Researcher: The target is phosphate starvation-inducible protein PsiF from Sphingomonadales: MMMGVTGTAIAAPDPGKKACAKEARVLCPAEMKALSRKRVEACMIKNIEKTSPTCKAAMLRIKAEREDAGKT

The starting design is an antibody Fv: VH: QVQLQQSGTELKKPGASVKISCKATGYTFTSYDIEWIKQRPGHGLEWIGEIDPSDGSTNYNENFKGKATFTANTSSNTVYMQLSSLTSEDSAVYYCARDGSWQPVLYWGQGTLVTVSA VL: DIVMTQSQKFMSTSVGDRVSVTCKASQNIDSMVAWYQEKPGQSPKTLIYSATNRFSGVPDRFTGSASGTDFTLTITNVQSEDLAEYFCQQEESYPATFGGGTKLEIK

Predicted structure:
């Protein structure tokens, strides 16, 4: 099994990409078309209660990271 | 505008390693993933993997684990790919590409030719 | 892995014609498909993303469409500068995968 060799197999870049992209096309179409990570994330955070459990978990993580960045 | 400038052509012997650079301009470097793609005549295009420059996290195609290693330097807005234990199968053009954030769209670098021969 | 099949390796057409390049996914990938153009001596450029959206600066004679797992890039009013290789890519599942490419010749 080659998956665990790097030690990063469970920590994927941009967790919202795979967890939320399908839902974002429905919930945030203009932001998706703009090709802007910041705008898509903001829109999806605003709509978080309409998201599936998997997407919601990713968005809560992103929301926390953005709030921490804003404090600095 | 988004531009990715890759390092120049590499000629290597089997067993060596190579490190290709990809310098990003025209956007906020840490806001988008960088992907790496291999192009070999007769074998099409292969996705090697991706790196998130904001935290250095990576995701590799299983076929390239142990072969490719990505790093990022946020001071120089540059991503690197190192290929180890080179063989003739590693002779290819290698592209870096910036993703479109949750959309299947890529902004391609100009490519780096790597030739491995005895 | 998801296999993207471009069954036509070569296509030949004339200036002013309409041509369609096809790509079939081995499973449902929704609209997570892009089309790229690689002209001789140049790096690939994005034409279409999310199956149907034209990338910035792409002429409207390039159109993407989808039906189930069948994806099509249509070029109307073909121009001599459209001499290129065209390939599709999916990003629904890791690893991202590409079609084998279709070389378009202008006679």
């Amino acid at each position: 099994m080659m998956m665990g060799v790097t030690g990063t197999a469970i920590a994927a870049p941009d967790p919202g990409k795979k967890a939320c992209a399908k839902e974002a096309r429905v919930l945030c179409p203009a932001e998706m078309k703009a090709l802007s990570r910041k705008r898509v994330e903001a829109c999806m955070i605003k709509n978080i209660e309409k998201t599936s459990p998997t997407c919601k978990a990713a968005m809560l993580r992103i929301k926390a990271e953005r709030e921490d960045a804003g404090k600095t | 505008q988004v531009q990715l400038q890759q390092s120049g052509t590499e000629l290597k012997k089997p067993g060596a390693s190579v490190k290709i650079s990809c310098k990003a301009t025209g956007y906020t470097f840490t806001s988008y993933d960088i992907e790496w793609i291999k192009q070999r005549p007769g074998h099409g295009l292969e996705w090697i993997g991706e790196i998130d420059p904001s935290d250095g996290s990576t995701n590799y195609n299983e076929n390239f684990k142990g072969k490719a290693t990505f790093t990022a330097n946020t001071s120089s807005n540059t991503v690197y790919m190192q290929l180890s234990s080179l063989t003739s199968e590693d002779s290819a053009v290698y592209y870096c590409a910036r993703d479109g954030s949750w959309q299947p769209v890529l902004y391609w670098g100009q490519g780096t030719l790597v030739t491995v021969s005895a | 892995d998801i296999v993207m099949t471009q069954s036509q390796k070569f296509m030949s057409t004339s200036v002013g014609d309409r041509v369609s390049v096809t790509c079939k996914a081995s499973q449902n990938i929704d609209s997570m498909v892009a089309w790229y153009q690689e002209k001789p001596g140049q790096s690939p450029k994005t034409l279409i993303y999310s199956a149907t959206n034209r990338f910035s600066g792409v002429p409207d004679r390039f159109t993407g469409s989808a039906s189930g797992t069948d994806f099509t890039l249509t070029i109307t009013n073909v121009q001599s500068e459209d001499l290129a290789e065209y390939f599709c890519q999916q990003e629904e599942s890791y690893p991202a995968t590409f079609g084998g490419g279709t070389k378009l010749e202008i006679k």

How does it sit?

Modeller: The structures and every shift in binding are computed, not measured. Numbering is sequential along each chain, and residues without a VH or VL label are the target's.

VH Trp102 lies against the target's helices. VH Glu35, VH Glu50, VH Asp99 and VL Glu91 form salt bridges with Lys17. The first VH loop meets Arg37, the second rests on Pro13, and both chains touch Leu35.

Researcher: Briefly: VL Y49L and binding?

Modeller: It is predicted to impair it. This framework tyrosine hydrogen-bonds to the Lys33 backbone and rests against Leu35. Leucine cannot make that bond, which may explain the loss, though the mutant has no reliable pose.

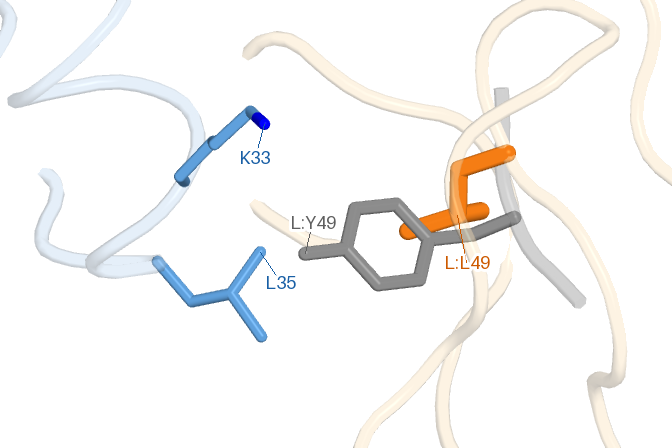
VL Y49L near Lys33 and Leu35, with the old side chain gray, the new one orange and target residues blue. Throughout, dashed lines are the polar contacts of just the one model drawn; the text counts only contacts that most of the models share.

Researcher: Claim: the VH G100L mutant and the current lead, still the starting design, bind about equally. True or false?

Modeller: False; the mutant is predicted to bind worse. This CDR-H3 glycine only grazes Leu35. Leucine might crowd the loop or restrict its backbone, but the mutant's placement is too uncertain to tell.

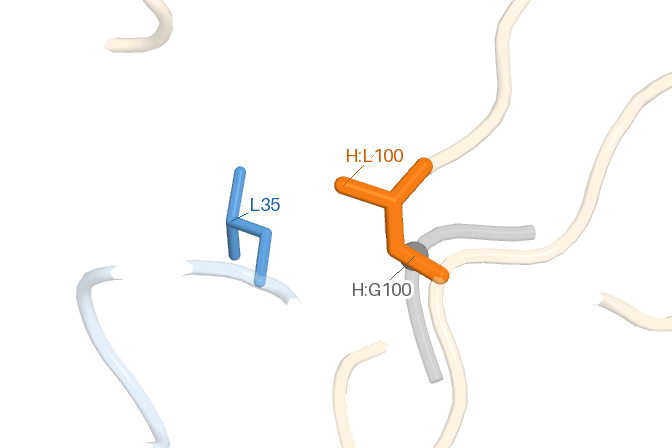
VH G100L beside target Leu35.

Researcher: What does VH D33N do to binding?

Modeller: It greatly strengthens predicted binding, and this mutant becomes the current lead. The CDR-H1 aspartate forms a salt bridge with Arg37 but sits near the negative Asp14. Asparagine holds Arg37 through a hydrogen bond and carries no charge, so relief of repulsion probably outweighs the lost bridge. Elsewhere, VH Ser57 meets Pro13, VH Asp55 approaches the like-charged Glu65, and VL Glu92 loses its bridge to Lys22.

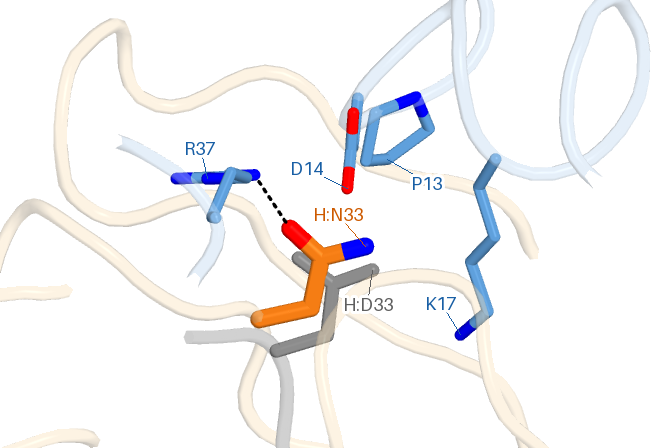
VH D33N among target Pro13, Asp14, Lys17 and Arg37.

Researcher: How would binding shift if the binder took on VH W102S?

Modeller: It is expected to weaken sharply. The CDR-H3 tryptophan hydrogen-bonds to Asp14 and nestles against Gly16, Lys17, Cys20, Ala21, Ala24, Met32, Val40, Met44 and Met59. Serine is presumably much too small to cover that largely nonpolar surface, and no dependable pose emerges.

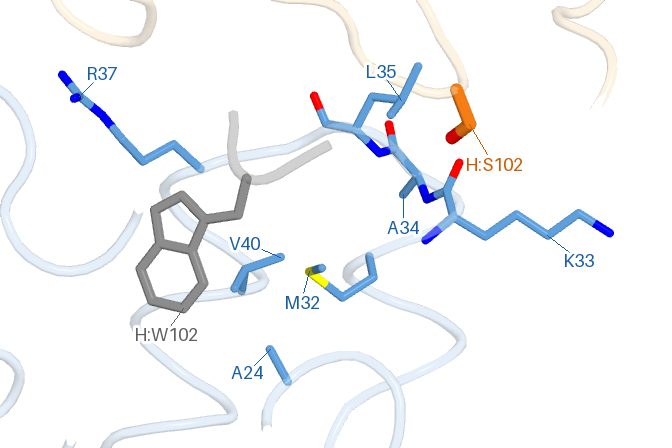
VH W102S laid onto the earlier design's pose, with target residues including Ala24, Met32 and Val40.

Researcher: Should VH N33E go into the affinity-maturation round?

Modeller: No; it severely undermines predicted binding. It replaces the asparagine that bonds to Arg37, and the mutant cannot be placed with confidence. Glutamate would return negative charge to the neighbourhood of Asp14, a plausible reason why both acids fare worse than the neutral amide.

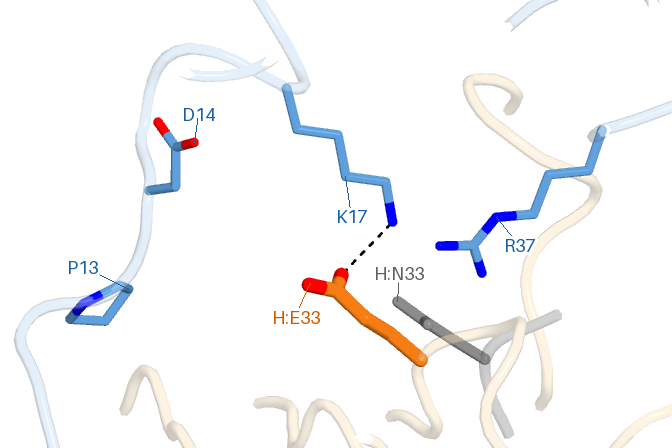
VH N33E with target Pro13, Asp14, Lys17 and Arg37.

Researcher: Briefly: VH Y107H and binding?

Modeller: Modelled binding is impaired. This CDR-H3 tyrosine merely brushes Leu35, and histidine makes no lasting contact. VH Ser57 gains contact with Ala11 and VL Glu92 a backbone hydrogen bond to Lys18, so the contacts don't readily explain the decline.

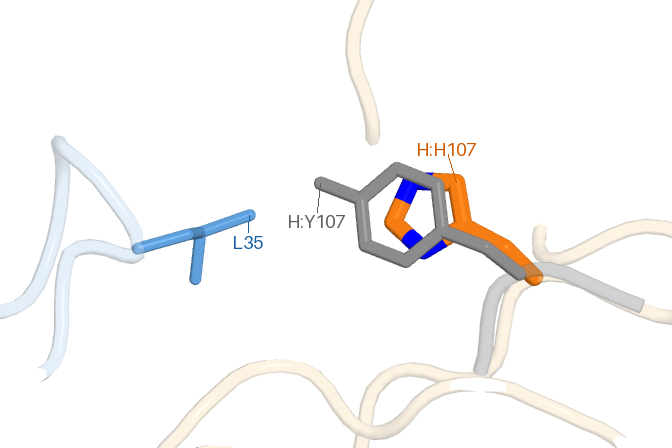
VH Y107H near target Leu35.

Researcher: Claim: VH P104R binds about as well as the current lead. True or false?

Modeller: False; it is computed to bind worse. The CDR-H3 proline lightly touches Arg25, whereas arginine brings positive charge close to Lys17. That repulsion may be the cost, along with VL Glu91 losing its backbone hydrogen bond to Lys18.

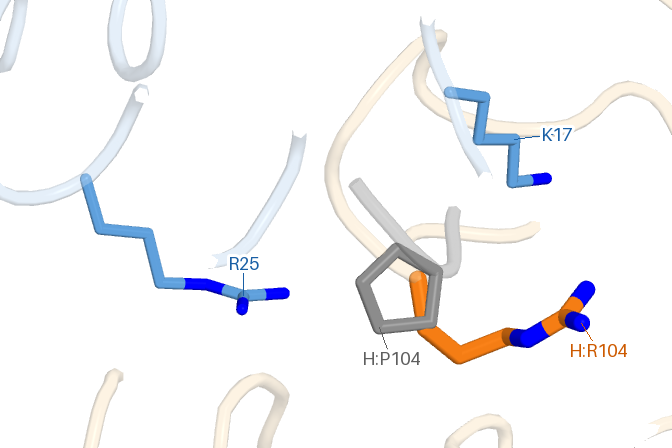
VH P104R with target Lys17 and Arg25.

Researcher: What does VH D52W do to binding?

Modeller: It weakens predicted binding. In the current lead, this CDR-H2 aspartate touches Pro13, hydrogen-bonds to the Asp14 backbone and forms a salt bridge with Arg37. Tryptophan lies against the same residues without those polar links. VH Ser101 gains bonds to the Leu35 and Arg37 backbones, while VH Tyr32 loses its bond to Leu35. Bulk seems a poor substitute for matched polar chemistry here.

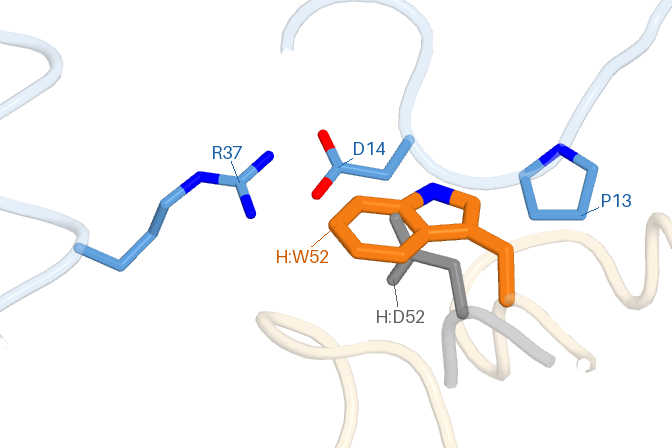
VH D52W beside target Pro13, Asp14 and Arg37.

Researcher: How would binding shift with VH S57P?

Modeller: It would likely weaken, by the prediction. Either residue rests on Pro13, but with proline, VH Glu50 loses its salt bridge to Lys17 and VH Asp52 its bond to the Asp14 backbone. Proline's constrained backbone may distort CDR-H2, displacing its neighbours.

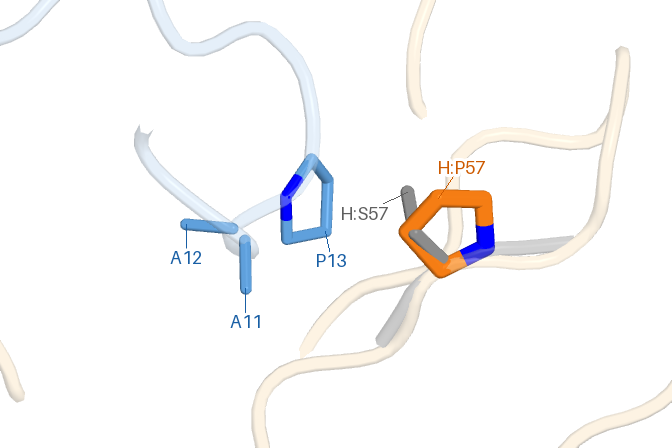
VH S57P alongside target Ala11, Ala12 and Pro13.

Researcher: Should VH S101H go into the affinity-maturation round?

Modeller: No; computed binding falls steeply. Histidine, like serine, contacts Arg37 from CDR-H3. However, VH Asp52 loses both its bridge to Arg37 and its bond to the Asp14 backbone, although VL Tyr49 gains a bond to the Lys33 backbone. The larger ring probably disturbs the arrangement around Arg37.

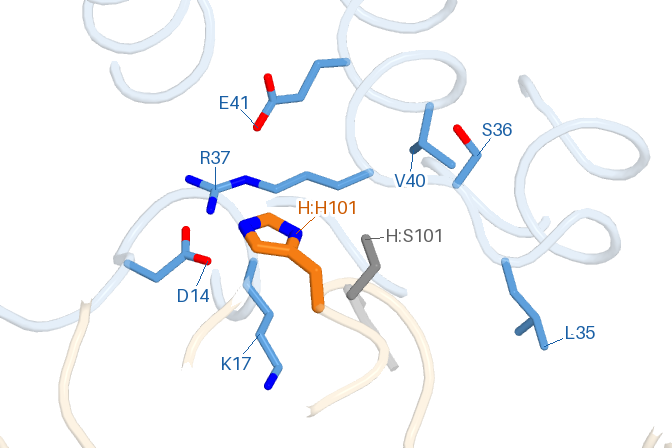
VH S101H amid target residues including Asp14, Lys17, Leu35 and Arg37.

Researcher: Briefly: VH Y32W and binding?

Modeller: It is predicted to impair it badly. The CDR-H1 tyrosine hydrogen-bonds to the Leu35 backbone and leans on Arg37, while tryptophan finds no stable contact. The links from VH Glu50 to Lys17 and VH Asp52 to Asp14 also disappear. Being aromatic is apparently not enough; tyrosine's size and hydroxyl may both matter.

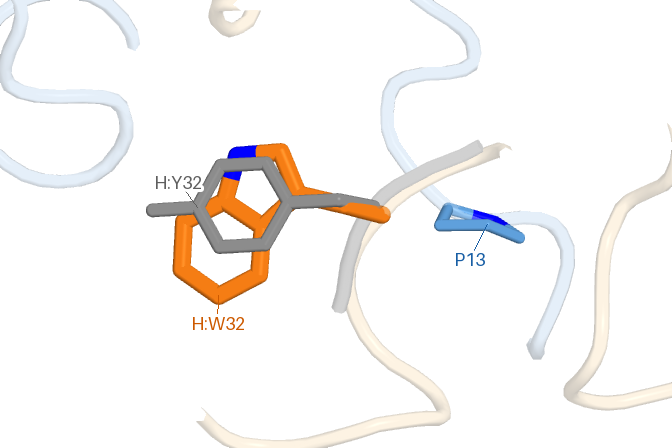
VH Y32W with target Pro13, the old binder laid onto the new pose.

Researcher: Claim: VH S31D and the current lead bind about equally. True or false?

Modeller: False; the mutant is predicted to bind better and becomes the current lead, keeping VH D33N. The CDR-H1 serine bonds to Arg37 through its backbone, whereas aspartate settles against Lys38. A negative side chain plausibly suits this positive stretch, though no salt bridge appears.

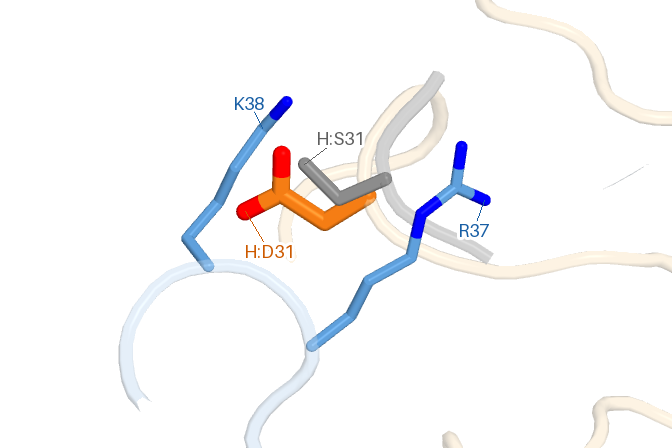
VH S31D beside target Arg37 and Lys38.

Researcher: What does VH S101G do to binding?

Modeller: It strengthens modelled binding and joins the current lead. Serine touches Arg37 and hydrogen-bonds to its backbone, while glycine only skims Asp14, Lys17 and Arg37. VL Asp30 also stops resting on Lys22, so contacts alone don't explain the gain. Given the histidine result, this position may be cramped, or may benefit from glycine's backbone freedom.

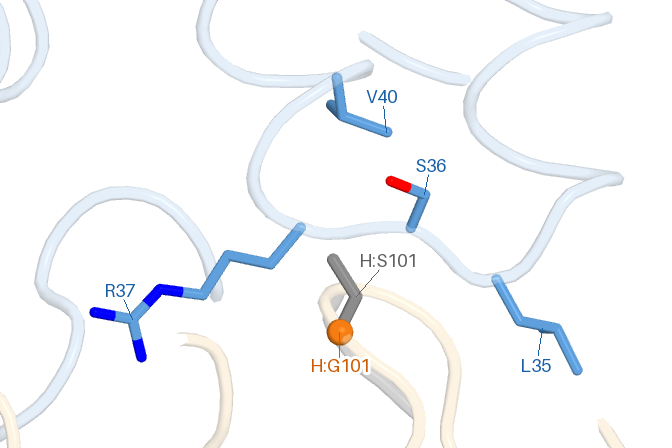
VH S101G with target Leu35, Ser36, Arg37 and Val40.

Researcher: How would binding shift if the binder took on VL E91K?

Modeller: It is expected to weaken. The CDR-L3 glutamate makes a salt bridge with Lys17 and a backbone hydrogen bond to Lys18. Lysine keeps no consistent contact, probably because Lys17 repels it, and VL Tyr94 parts from Lys18. New contacts from VL Glu92 to Lys22 and VH Tyr32 to Ser36 apparently don't compensate.

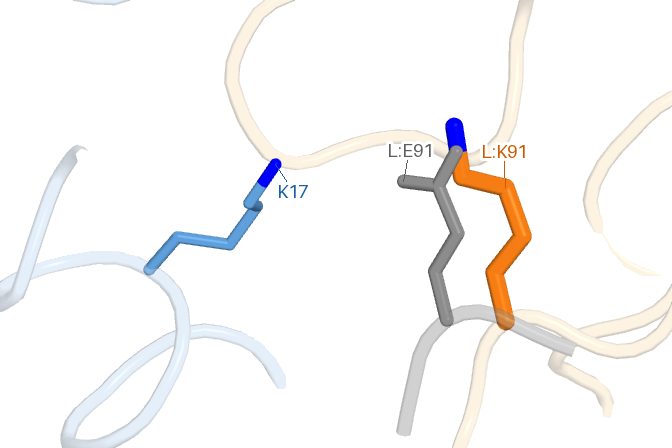
VL E91K near target Lys17.

Researcher: Should VH D55Y go into the affinity-maturation round?

Modeller: Optional; predicted binding is about the same, and the current lead stays unchanged. The CDR-H2 aspartate sits near the like-charged Glu65, while tyrosine lies against Ile62 and Glu65. That looks favorable, so the contacts don't explain the flat result; perhaps this spot contributes little.

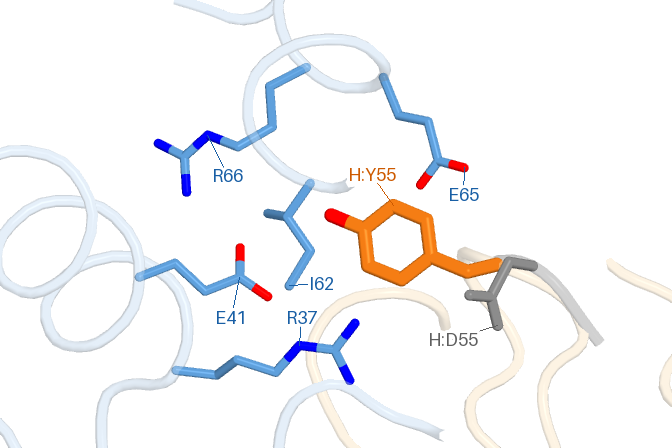
VH D55Y with target residues including Ile62, Glu65 and Arg66, the old binder laid onto the new pose.

Researcher: Which design is best overall?

Modeller: The one carrying VH S31D/D33N/S101G, with VL unchanged. It is predicted to bind far better than the start, with a confidently modelled interface: VH: QVQLQQSGTELKKPGASVKISCKATGYTFTDYNIEWIKQRPGHGLEWIGEIDPSDGSTNYNENFKGKATFTANTSSNTVYMQLSSLTSEDSAVYYCARDGGWQPVLYWGQGTLVTVSA VL: DIVMTQSQKFMSTSVGDRVSVTCKASQNIDSMVAWYQEKPGQSPKTLIYSATNRFSGVPDRFTGSASGTDFTLTITNVQSEDLAEYFCQQEESYPATFGGGTKLEIK

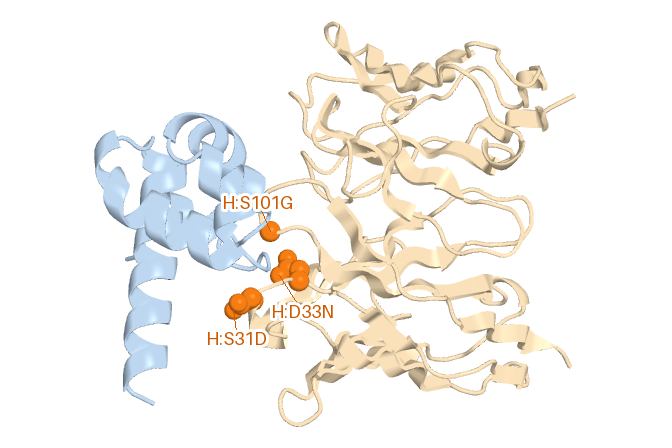
The whole final complex, with the target pale blue, the binder pale orange and side chains that differ from the start as orange spheres.

Researcher: What does this target want from a binder?

Modeller: The predictions favor a large aromatic anchor, VH Trp102, against the helices, with tyrosines at VH 32 and VL 49 holding Leu35. They favor charge matched to its immediate surroundings: acids at VH 31 near Lys38, VH 52 near Arg37, and VH 99 and VL 91 near Lys17, but a neutral hydrogen-bonding amide at VH 33, close to Asp14. Glycine is preferred at VH 100 and VH 101, and tyrosine over histidine at VH 107, while VH 55 accepts aspartate or tyrosine.

They argue against acids at VH 33, positive charge near Lys17, proline at VH 57, shrinking the anchor, and extra bulk at VH 32, 52, 100 or 101.